Designing a minibinder against an XkdN-like protein

The target is an XkdN-like protein from Lactobacillaceae, possibly a single domain of it. Its binding site is mostly helical, with adjoining strands and a loop, and mixes charged and hydrophobic side chains. The binder has 64 residues and presents two helices to this site.

Target sequence: MTTSIEAFLAPNVTPIENAEVNFDRFKAPFIVKPLSQAEAETIRKANMKREKNKLGGTTAQLNQNGYVDGLILAAVVQPDLNNADLQKSYGTPGKPLDTLRAMLLAGEYAELGNQVQKVSGFDEEEDVDEVAEDVKN

Starting binder: SDEAIEITFFMITQLEDELDILEEMAESGDASDELDELIRYFRRMLRILERMLDRMLFAQRQQQ

Here is the predicted structure of the unmutated complex.
Amino acid sequence: MTTSIEAFLAPNVTPIENAEVNFDRFKAPFIVKPLSQAEAETIRKANMKREKNKLGGTTAQLNQNGYVDGLILAAVVQPDLNNADLQKSYGTPGKPLDTLRAMLLAGEYAELGNQVQKVSGFDEEEDVDEVAEDVKN
Amino acid sequence: SDEAIEITFFMITQLEDELDILEEMAESGDASDELDELIRYFRRMLRILERMLDRMLFAQRQQQ
């Protein structure tokens, strides 16, 4: 196999498939997609605040629950959570995240989150020592 | 743990701030092989920390 740039061109890379999440209460599966690094960064930045402290430093605060809920919301491709009829049927017009949370039992929402983590590769551990070694170089 | 999450998030924000500076230098024509290599190392570190943060946040939700 050559090590040319051709190995990395988008058509030659195996895509990560969406995951189906079946809940008995629904006649069709939920479908979740992998989140790209760019999508996750956008959602993280939308759920953080930077404040300048009086000592001249900058602090940042992350809305952890808002971030995780935002990741889950962004990953759901079926059902279409922006569909107005769906939202109205759950009493949550204009509120796709509230619609999703109203649709699911707590255990179902937790399972959906687990599948989002799995399909996006968040469940793999990183070797902290390897990260520290890379930074030194 | 809450402490590990906060430390990881702090490191991410510091790396982002440093990357902004380095990338501005590279765009302004101050680029060098050393600068490019440093940018690549910080980007790799950032990606790893972002994955760690996400994993820890999802794990924390399951413990609640």
């Amino acid at each position: 196999m050559t090590t040319s740039i051709e190995a990395f061109l988008a058509p030659n890379v195996t895509p990560i498939e969406n995951a189906e999440v079946n809940f008995d209460r629904f006649k069709a599966p939920f479908i979740v997609k992998p989140l790209s690094q760019a999508e996750a960064e956008t959602i993280r930045k939308a759920n953080m605040k930077r404040e300048k402290n009086k000592l001249g430093g900058t602090t940042a605060q992350l809305n952890q629950n808002g971030y995780v809920d935002g990741l889950i919301l962004a990953a759901v491709v079926q059902p279409d959570l922006n569909n107005a009829d769906l939202q109205k049927s759950y009493g949550t017009p204009g509120k796709p995240l509230d619609t999703l949370r109203a649709m699911l039992l707590a255990g179902e929402y937790a399972e959906l989150g687990n599948q989002v983590q799995k399909v996006s590769g968040f469940d793999e551990e990183e070797d902290v020592d390897e990260v520290a070694e890379d930074v030194k170089n | 743990s809450d402490e590990a999450i906060e430390i990881t998030f702090f490191m991410i924000t510091q790396l982002e701030d440093e990357l902004d500076i380095l990338e501005e230098m590279a765009e302004s024509g101050d680029a060098s092989d050393e600068l490019d290599e440093l940018i690549r190392y910080f980007r790799r570190m950032l990606r790893i920390l972002e994955r760690m943060l996400d994993r820890m946040l999802f794990a924390q939700r399951q413990q609640q």

Every structure and effect described here comes from computer prediction, not measurement. All mutations are in the binder, and each design is built on and compared with the running best, initially the starting binder.

What do E6I, E16K, R47H and D54N do together?

Prediction: Computed binding goes down. On the binder's first helix, Lys16 trades the glutamate's salt bridges to target Arg44, Lys45 and Arg50 for one to target Glu41, probably a poor exchange beside a basic patch. Ile6 and His47 find no steady partner, while Asn54 keeps the aspartate's contacts with target Tyr67 and Phe122.

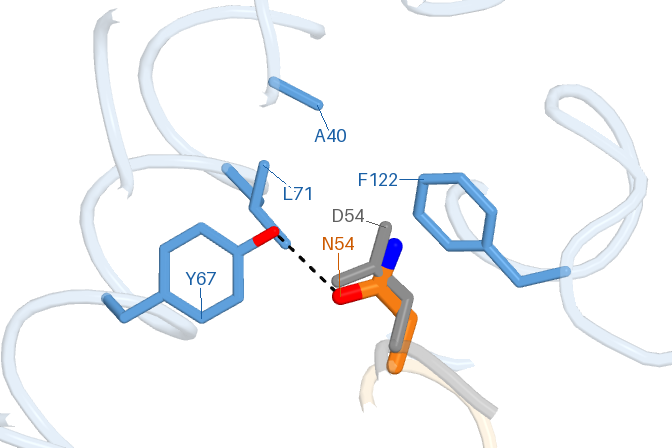
D54N is shown near target Tyr67, Leu71 and Phe122, with the old side chain gray, the new one orange and target residues blue. Each close-up shows one of several predicted models, with close polar atoms joined by dashes; some don't hold up in repeat predictions, and the text doesn't count them.

How does a design with T13V, E50Q, R51K and D54I fare?

Prediction: The set is predicted to improve binding and becomes the running best. On the second helix, Ile54 gives up a hydrogen bond to target Tyr67 but nestles against that ring, Leu71 and Phe122, a plausible home for a hydrophobic side chain. Gln50 removes a negative charge beside target Glu41 and replaces a salt bridge to target Arg44 with a hydrogen bond. Val13 meets target Ala60, and position 51 shifts from target Glu126 to Gly121 and Phe122. No mutation can be credited alone.

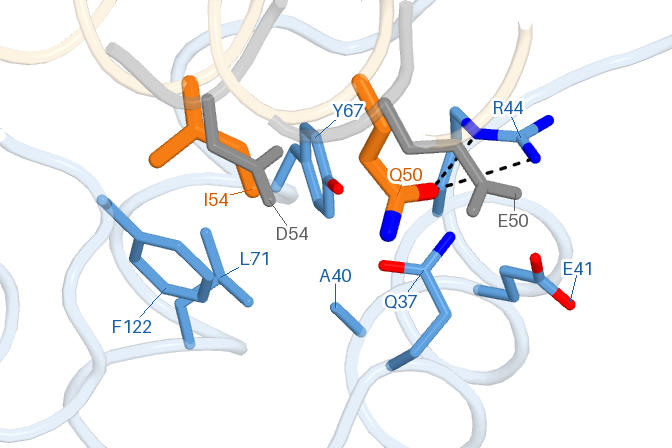
E50Q and D54I are shown with target Gln37, Glu41, Arg44, Tyr67, Leu71 and Phe122.

What follows from R47D and R55G?

Prediction: The modelled interaction gets stronger, and both mutations are carried forward. Asp47 keeps the contact with target Gln37 and adds a backbone hydrogen bond to it. Gly55 loses the arginine's hydrogen bonds to the target backbone at Phe122 and Glu124. Elsewhere, binder Ile12 reaches target Arg44 and binder Arg43 pairs with target Glu41, so shedding bulk may let the helices settle differently.

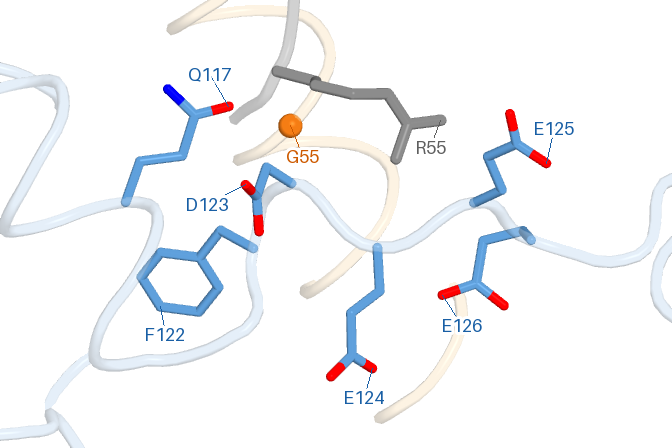
R55G is shown beside target Gln117 and the stretch from Phe122 to Glu126.

What happens with E16D, D17M, L57K and R61Q?

Prediction: Computed binding drops sharply, and the binder cannot be placed reliably. Previously, Asp17 paired with target Arg50, Arg61 paired with target Asp69, and Leu57 lay against target Gln64, Tyr67 and Val68. Removing those charges and putting lysine on a largely nonpolar patch could all contribute. Position 16 shortens but stays acidic.

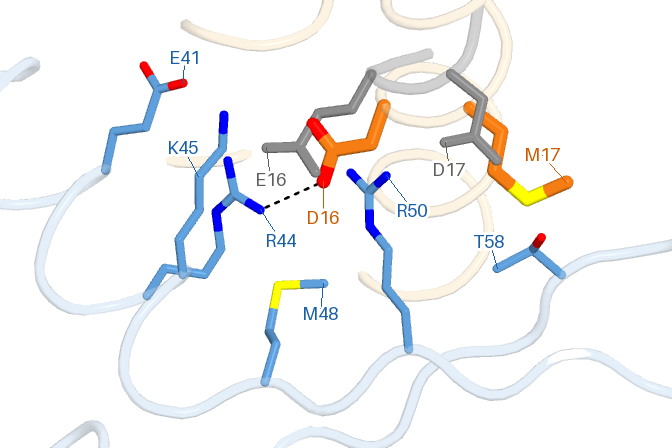
E16D and D17M are shown near target Arg44, Lys45 and Arg50.

How do E16L, Q50M, K51L and L53K affect the complex?

Prediction: They are expected to hurt badly, leaving no dependable binding geometry. Hydrophobic side chains cannot reproduce the salt bridges from Glu16 to target Arg44 and Arg50, or from Lys51 to target Glu124 and Glu126. Methionine is also a poor substitute for Gln50, which hydrogen bonds to target Gln37, Glu41 and Arg44. Lys53 adds a positive charge where leucine grazed target Arg44.

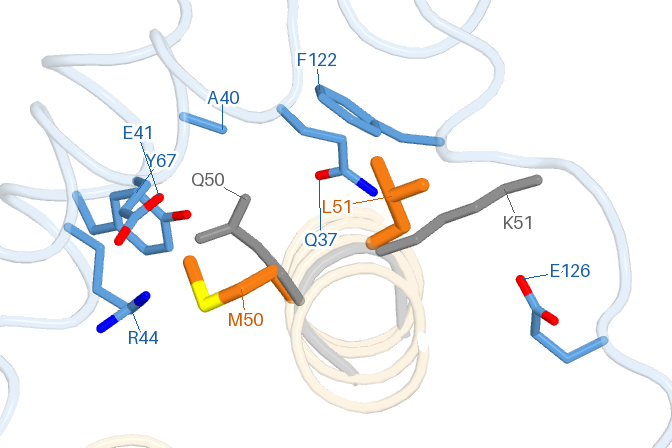
Q50M and K51L, laid onto the earlier design's pose, are shown with target Gln37, Glu41, Arg44 and Glu126.

What is the effect of R43K with L57Q?

Prediction: The pair is predicted to impair binding severely. Lys43 keeps the arginine's charge but loses its salt bridge to target Glu41. Gln57 hydrogen bonds to target Gln64 and still touches Val68, but gives up the leucine's contact with target Tyr67. The new bond may be poor compensation for lost hydrophobic packing, though either mutation could be responsible.

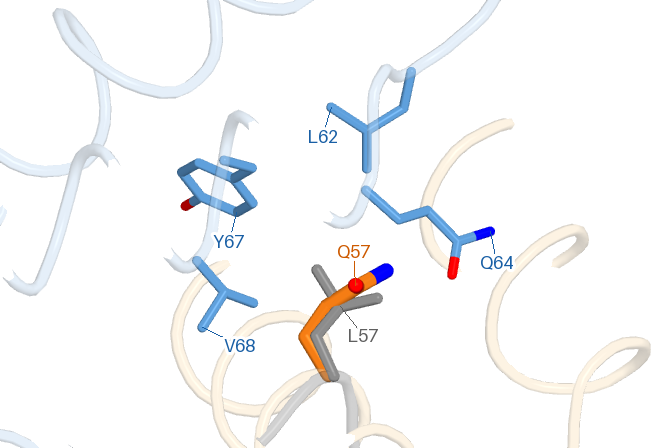
L57Q is shown with target Leu62, Gln64, Tyr67 and Val68.

Where do F9I, Q50S, F58Y and R61Q lead?

Prediction: The modelled interaction gets much weaker. Ile9 retains target Met48 and Leu62 but loses Ala60 and Gln61, and Ser50 appears too short for the glutamine's hydrogen bonds. Tyr58 brings a hydroxyl to a mostly nonpolar patch and loses target Ile72. Gln61 in the binder hydrogen bonds to target Asn65 but cannot form the salt bridge to target Asp69.

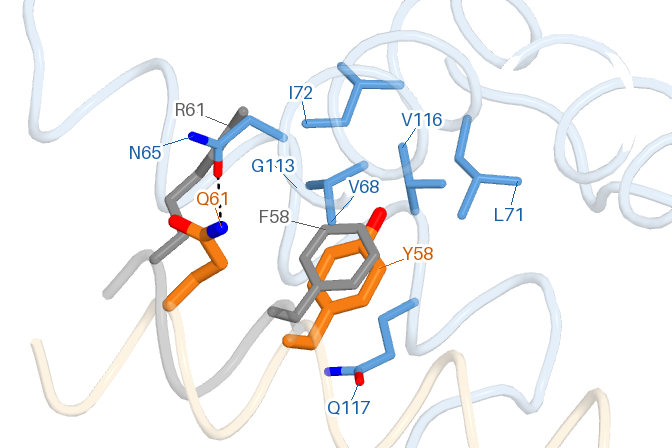
F58Y and R61Q are shown with target Asn65, Val68, Ile72, Gly113 and Gln117.

What comes of F9E, E16Y, G55W and F58A?

Prediction: Computed binding falls steeply, with no trustworthy placement. Glu9 puts a charge where phenylalanine covered target Met48 and Leu62, and Ala58 removes the ring that met target Val68 and Ile72. Tyr16 gives up the charge facing the target's arginines, while Trp55 may crowd target Gln117 and Phe122.

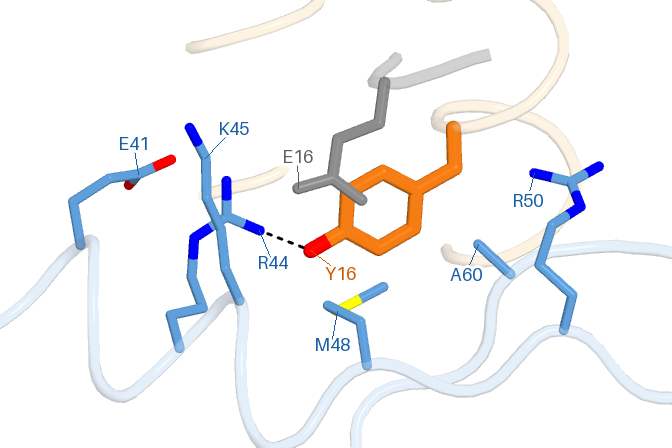
E16Y is shown near target Glu41, Arg44, Lys45 and Arg50.

How does the binder respond to V13F, E16S, I54L and F58Y?

Prediction: These are expected to hurt considerably. Phe13 spreads beyond target Ala60 to Met48, Arg50, Thr58 and Thr59, but Ser16 forfeits the salt bridges to the target's arginines. Leu54 loses target Leu71, and Tyr58 again loses target Ile72. The wider contact at position 13 does not appear to offset the other changes.

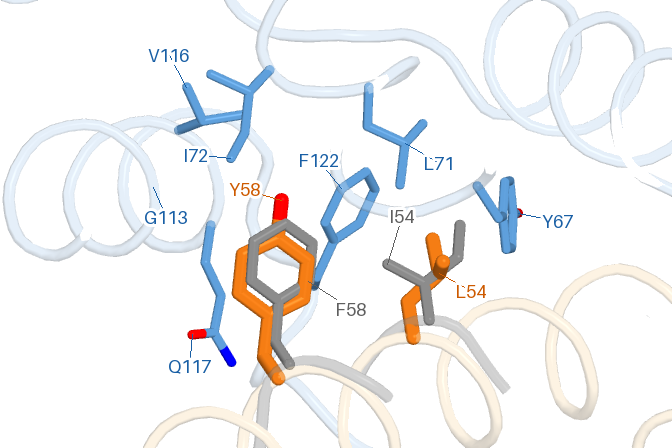
F58Y and I54L are shown with target Tyr67, Leu71, Ile72 and Phe122.

What do F9L, M52R, I54S and R61M bring?

Prediction: The combination is predicted to impair binding. Ser54 hydrogen bonds to target Tyr67 but loses Leu71, probably leaving that hydrophobic patch underfilled. Met61 exchanges the salt bridge to target Asp69 for contact with target Ile72 and Ala110. Leu9 loses target Gln61, and Arg52 leaves target Glu126 and only brushes Val128.

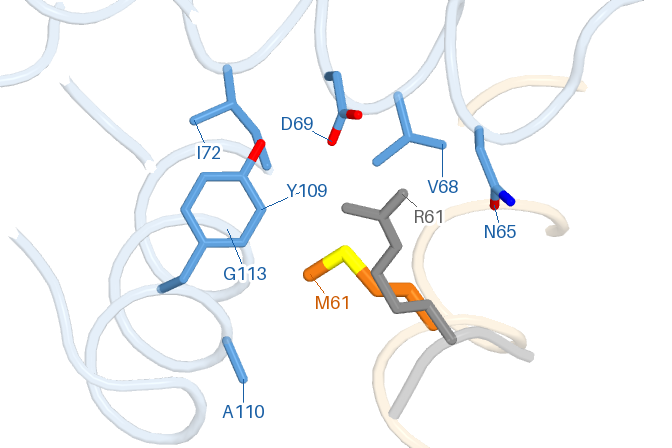
R61M is shown with target Val68, Asp69, Ile72 and Ala110.

What about I48V and M52K?

Prediction: Computed binding is essentially unchanged, and the running best stays. Val48 loses the isoleucine's contact with target Val131, and Lys52 loses the methionine's contact with target Glu126. Neither finds a new partner, suggesting that these contacts contribute little.

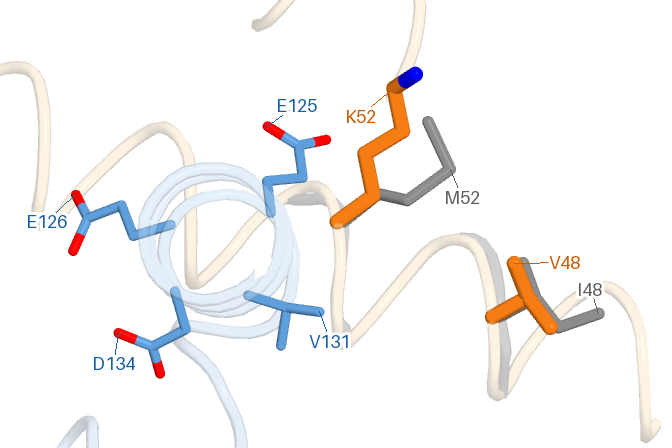
I48V and M52K are shown near target Glu126 and Val131.

How do E16D, K51Y, R61H and Q62T perform?

Prediction: The modelled interaction gets weaker. Asp16 keeps the salt bridge to target Arg44 but not Arg50. Tyr51 swaps target Glu124 and Glu126 for Gly121 and Phe122. His61 touches target Asn65 and Val68 without pairing with Asp69, and Thr62 loses a hydrogen bond to target Asn114. These polar losses may add up.

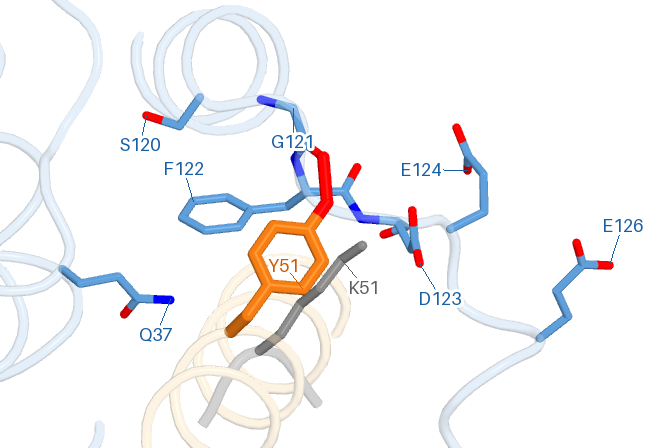
K51Y is shown with target Gly121, Phe122, Glu124 and Glu126.

What results from V13T and K51M?

Prediction: The modelled interaction holds about level, and neither mutation is kept. Thr13, similar in shape to valine, still meets target Ala60. Met51 replaces the salt bridges to target Glu124 and Glu126 with packing against target Gln37 and Phe122, so a charge here seems dispensable.

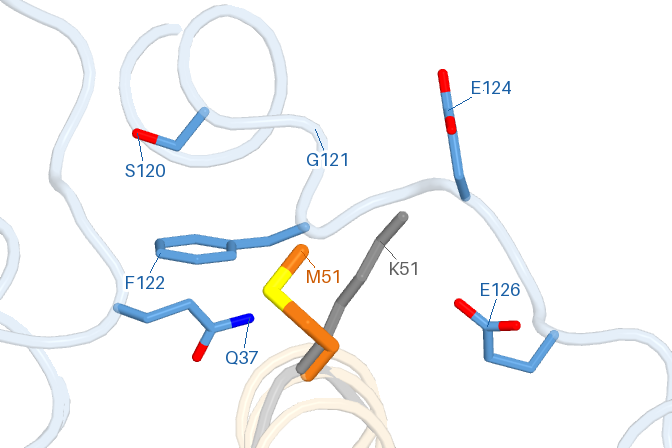
K51M is shown with target Gln37, Phe122, Glu124 and Glu126.

What happens when E16D is paired with D47E?

Prediction: Computed binding stays about the same, so the running best stands. Asp16 again pairs with target Arg44 and loses Arg50, while Glu47 touches target Gln37 without the backbone hydrogen bond. Either acid seems acceptable at both positions, suggesting that other mutations drove the earlier losses involving E16D.

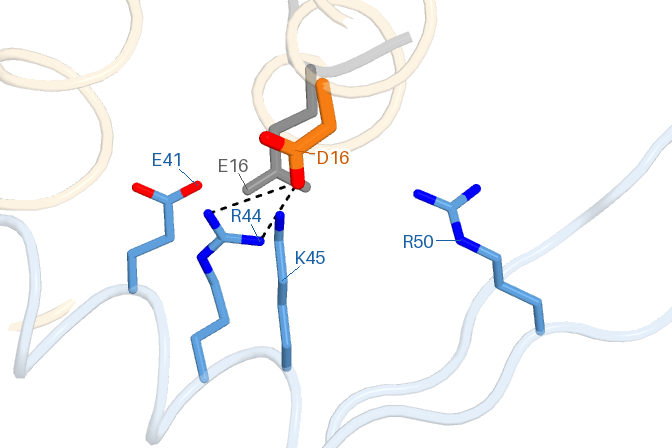
E16D is shown with target Glu41, Arg44, Lys45 and Arg50.

What do L53K and R61Y do?

Prediction: They are expected to hurt substantially. Lys53 replaces a lightly engaged leucine with a positive charge near target Arg44, which likely repels it. Tyr61 hydrogen bonds to target Asp69 and Arg101 and reaches Tyr109, but forfeits the salt bridge. Binder Leu57 also loses target Val68. The two mutations' effects cannot be separated.

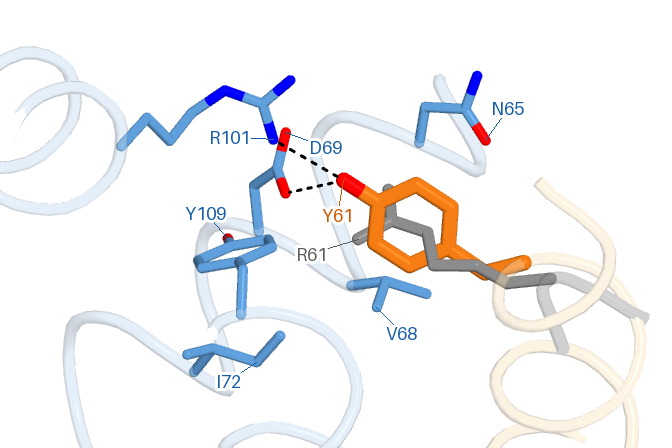
R61Y is shown with target Asn65, Val68, Asp69, Arg101 and Tyr109.

How does a design with E16L, Y41R, D47Y and F58M compare?

Prediction: Computed binding goes far down. Leu16 rests against target Met48 and Arg50 without the glutamate's salt bridges. Met58 gains target Leu71 but loses Val68, Ile72 and Gly113, perhaps because a flexible chain fills this space less well than a ring. Arg41 loses a hydrogen bond to the backbone of target Asp134, and Tyr47 touches target Gln37 without the backbone hydrogen bond.

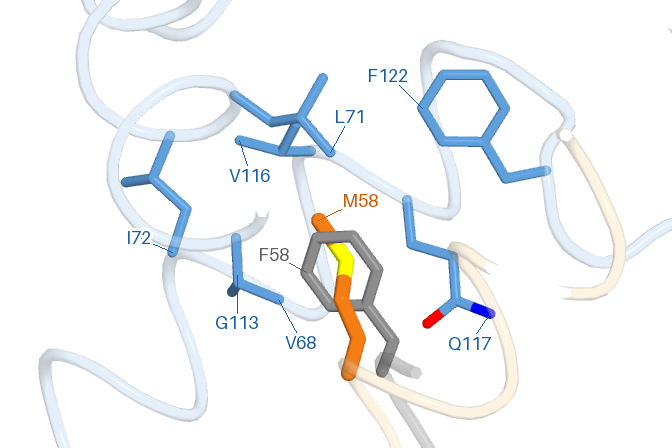
F58M is shown with target Val68, Leu71, Ile72, Gly113 and Gln117.

The best design overall carries T13V, R47D, E50Q, R51K, D54I and R55G. Its modelled interface is confident, and its predicted binding is far better than that of the starting binder.

Final binder: SDEAIEITFFMIVQLEDELDILEEMAESGDASDELDELIRYFRRMLDILQKMLIGMLFAQRQQQ

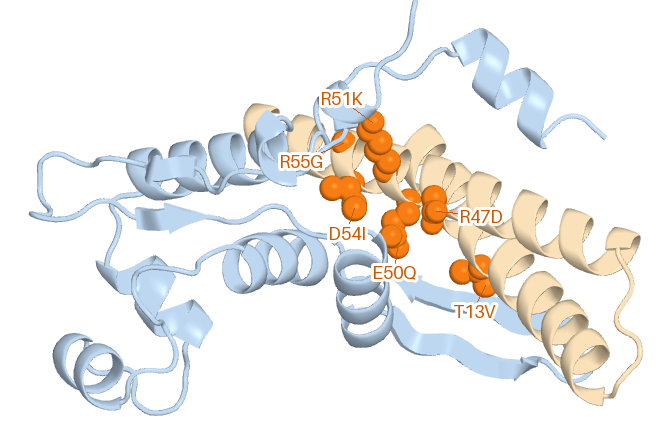
The whole final complex is shown with the target pale blue, the binder pale orange and side chains that differ from the start as orange spheres.

Although mutations were tested only in groups, the predictions favor a hydrophobic face on the second helix: Ile54, Leu57 and Phe58 against target Tyr67, Val68, Leu71, Ile72 and Phe122. On the first helix, they favor Phe9 over target Met48 and Leu62, and an acid at position 16 facing target Arg44. They also favor neutral, hydrogen-bonding Gln50 among target Gln37, Glu41 and Arg44, Arg61 opposite target Asp69, and an acid at 47 combined with glycine at 55. Binder positions 13, 48, 51 and 52 appear to tolerate some variation.

The predictions argue against polar replacements at binder positions 54 and 57, lysine at 53, losing the acid at 16, and replacing Phe9, Phe58 or Arg61.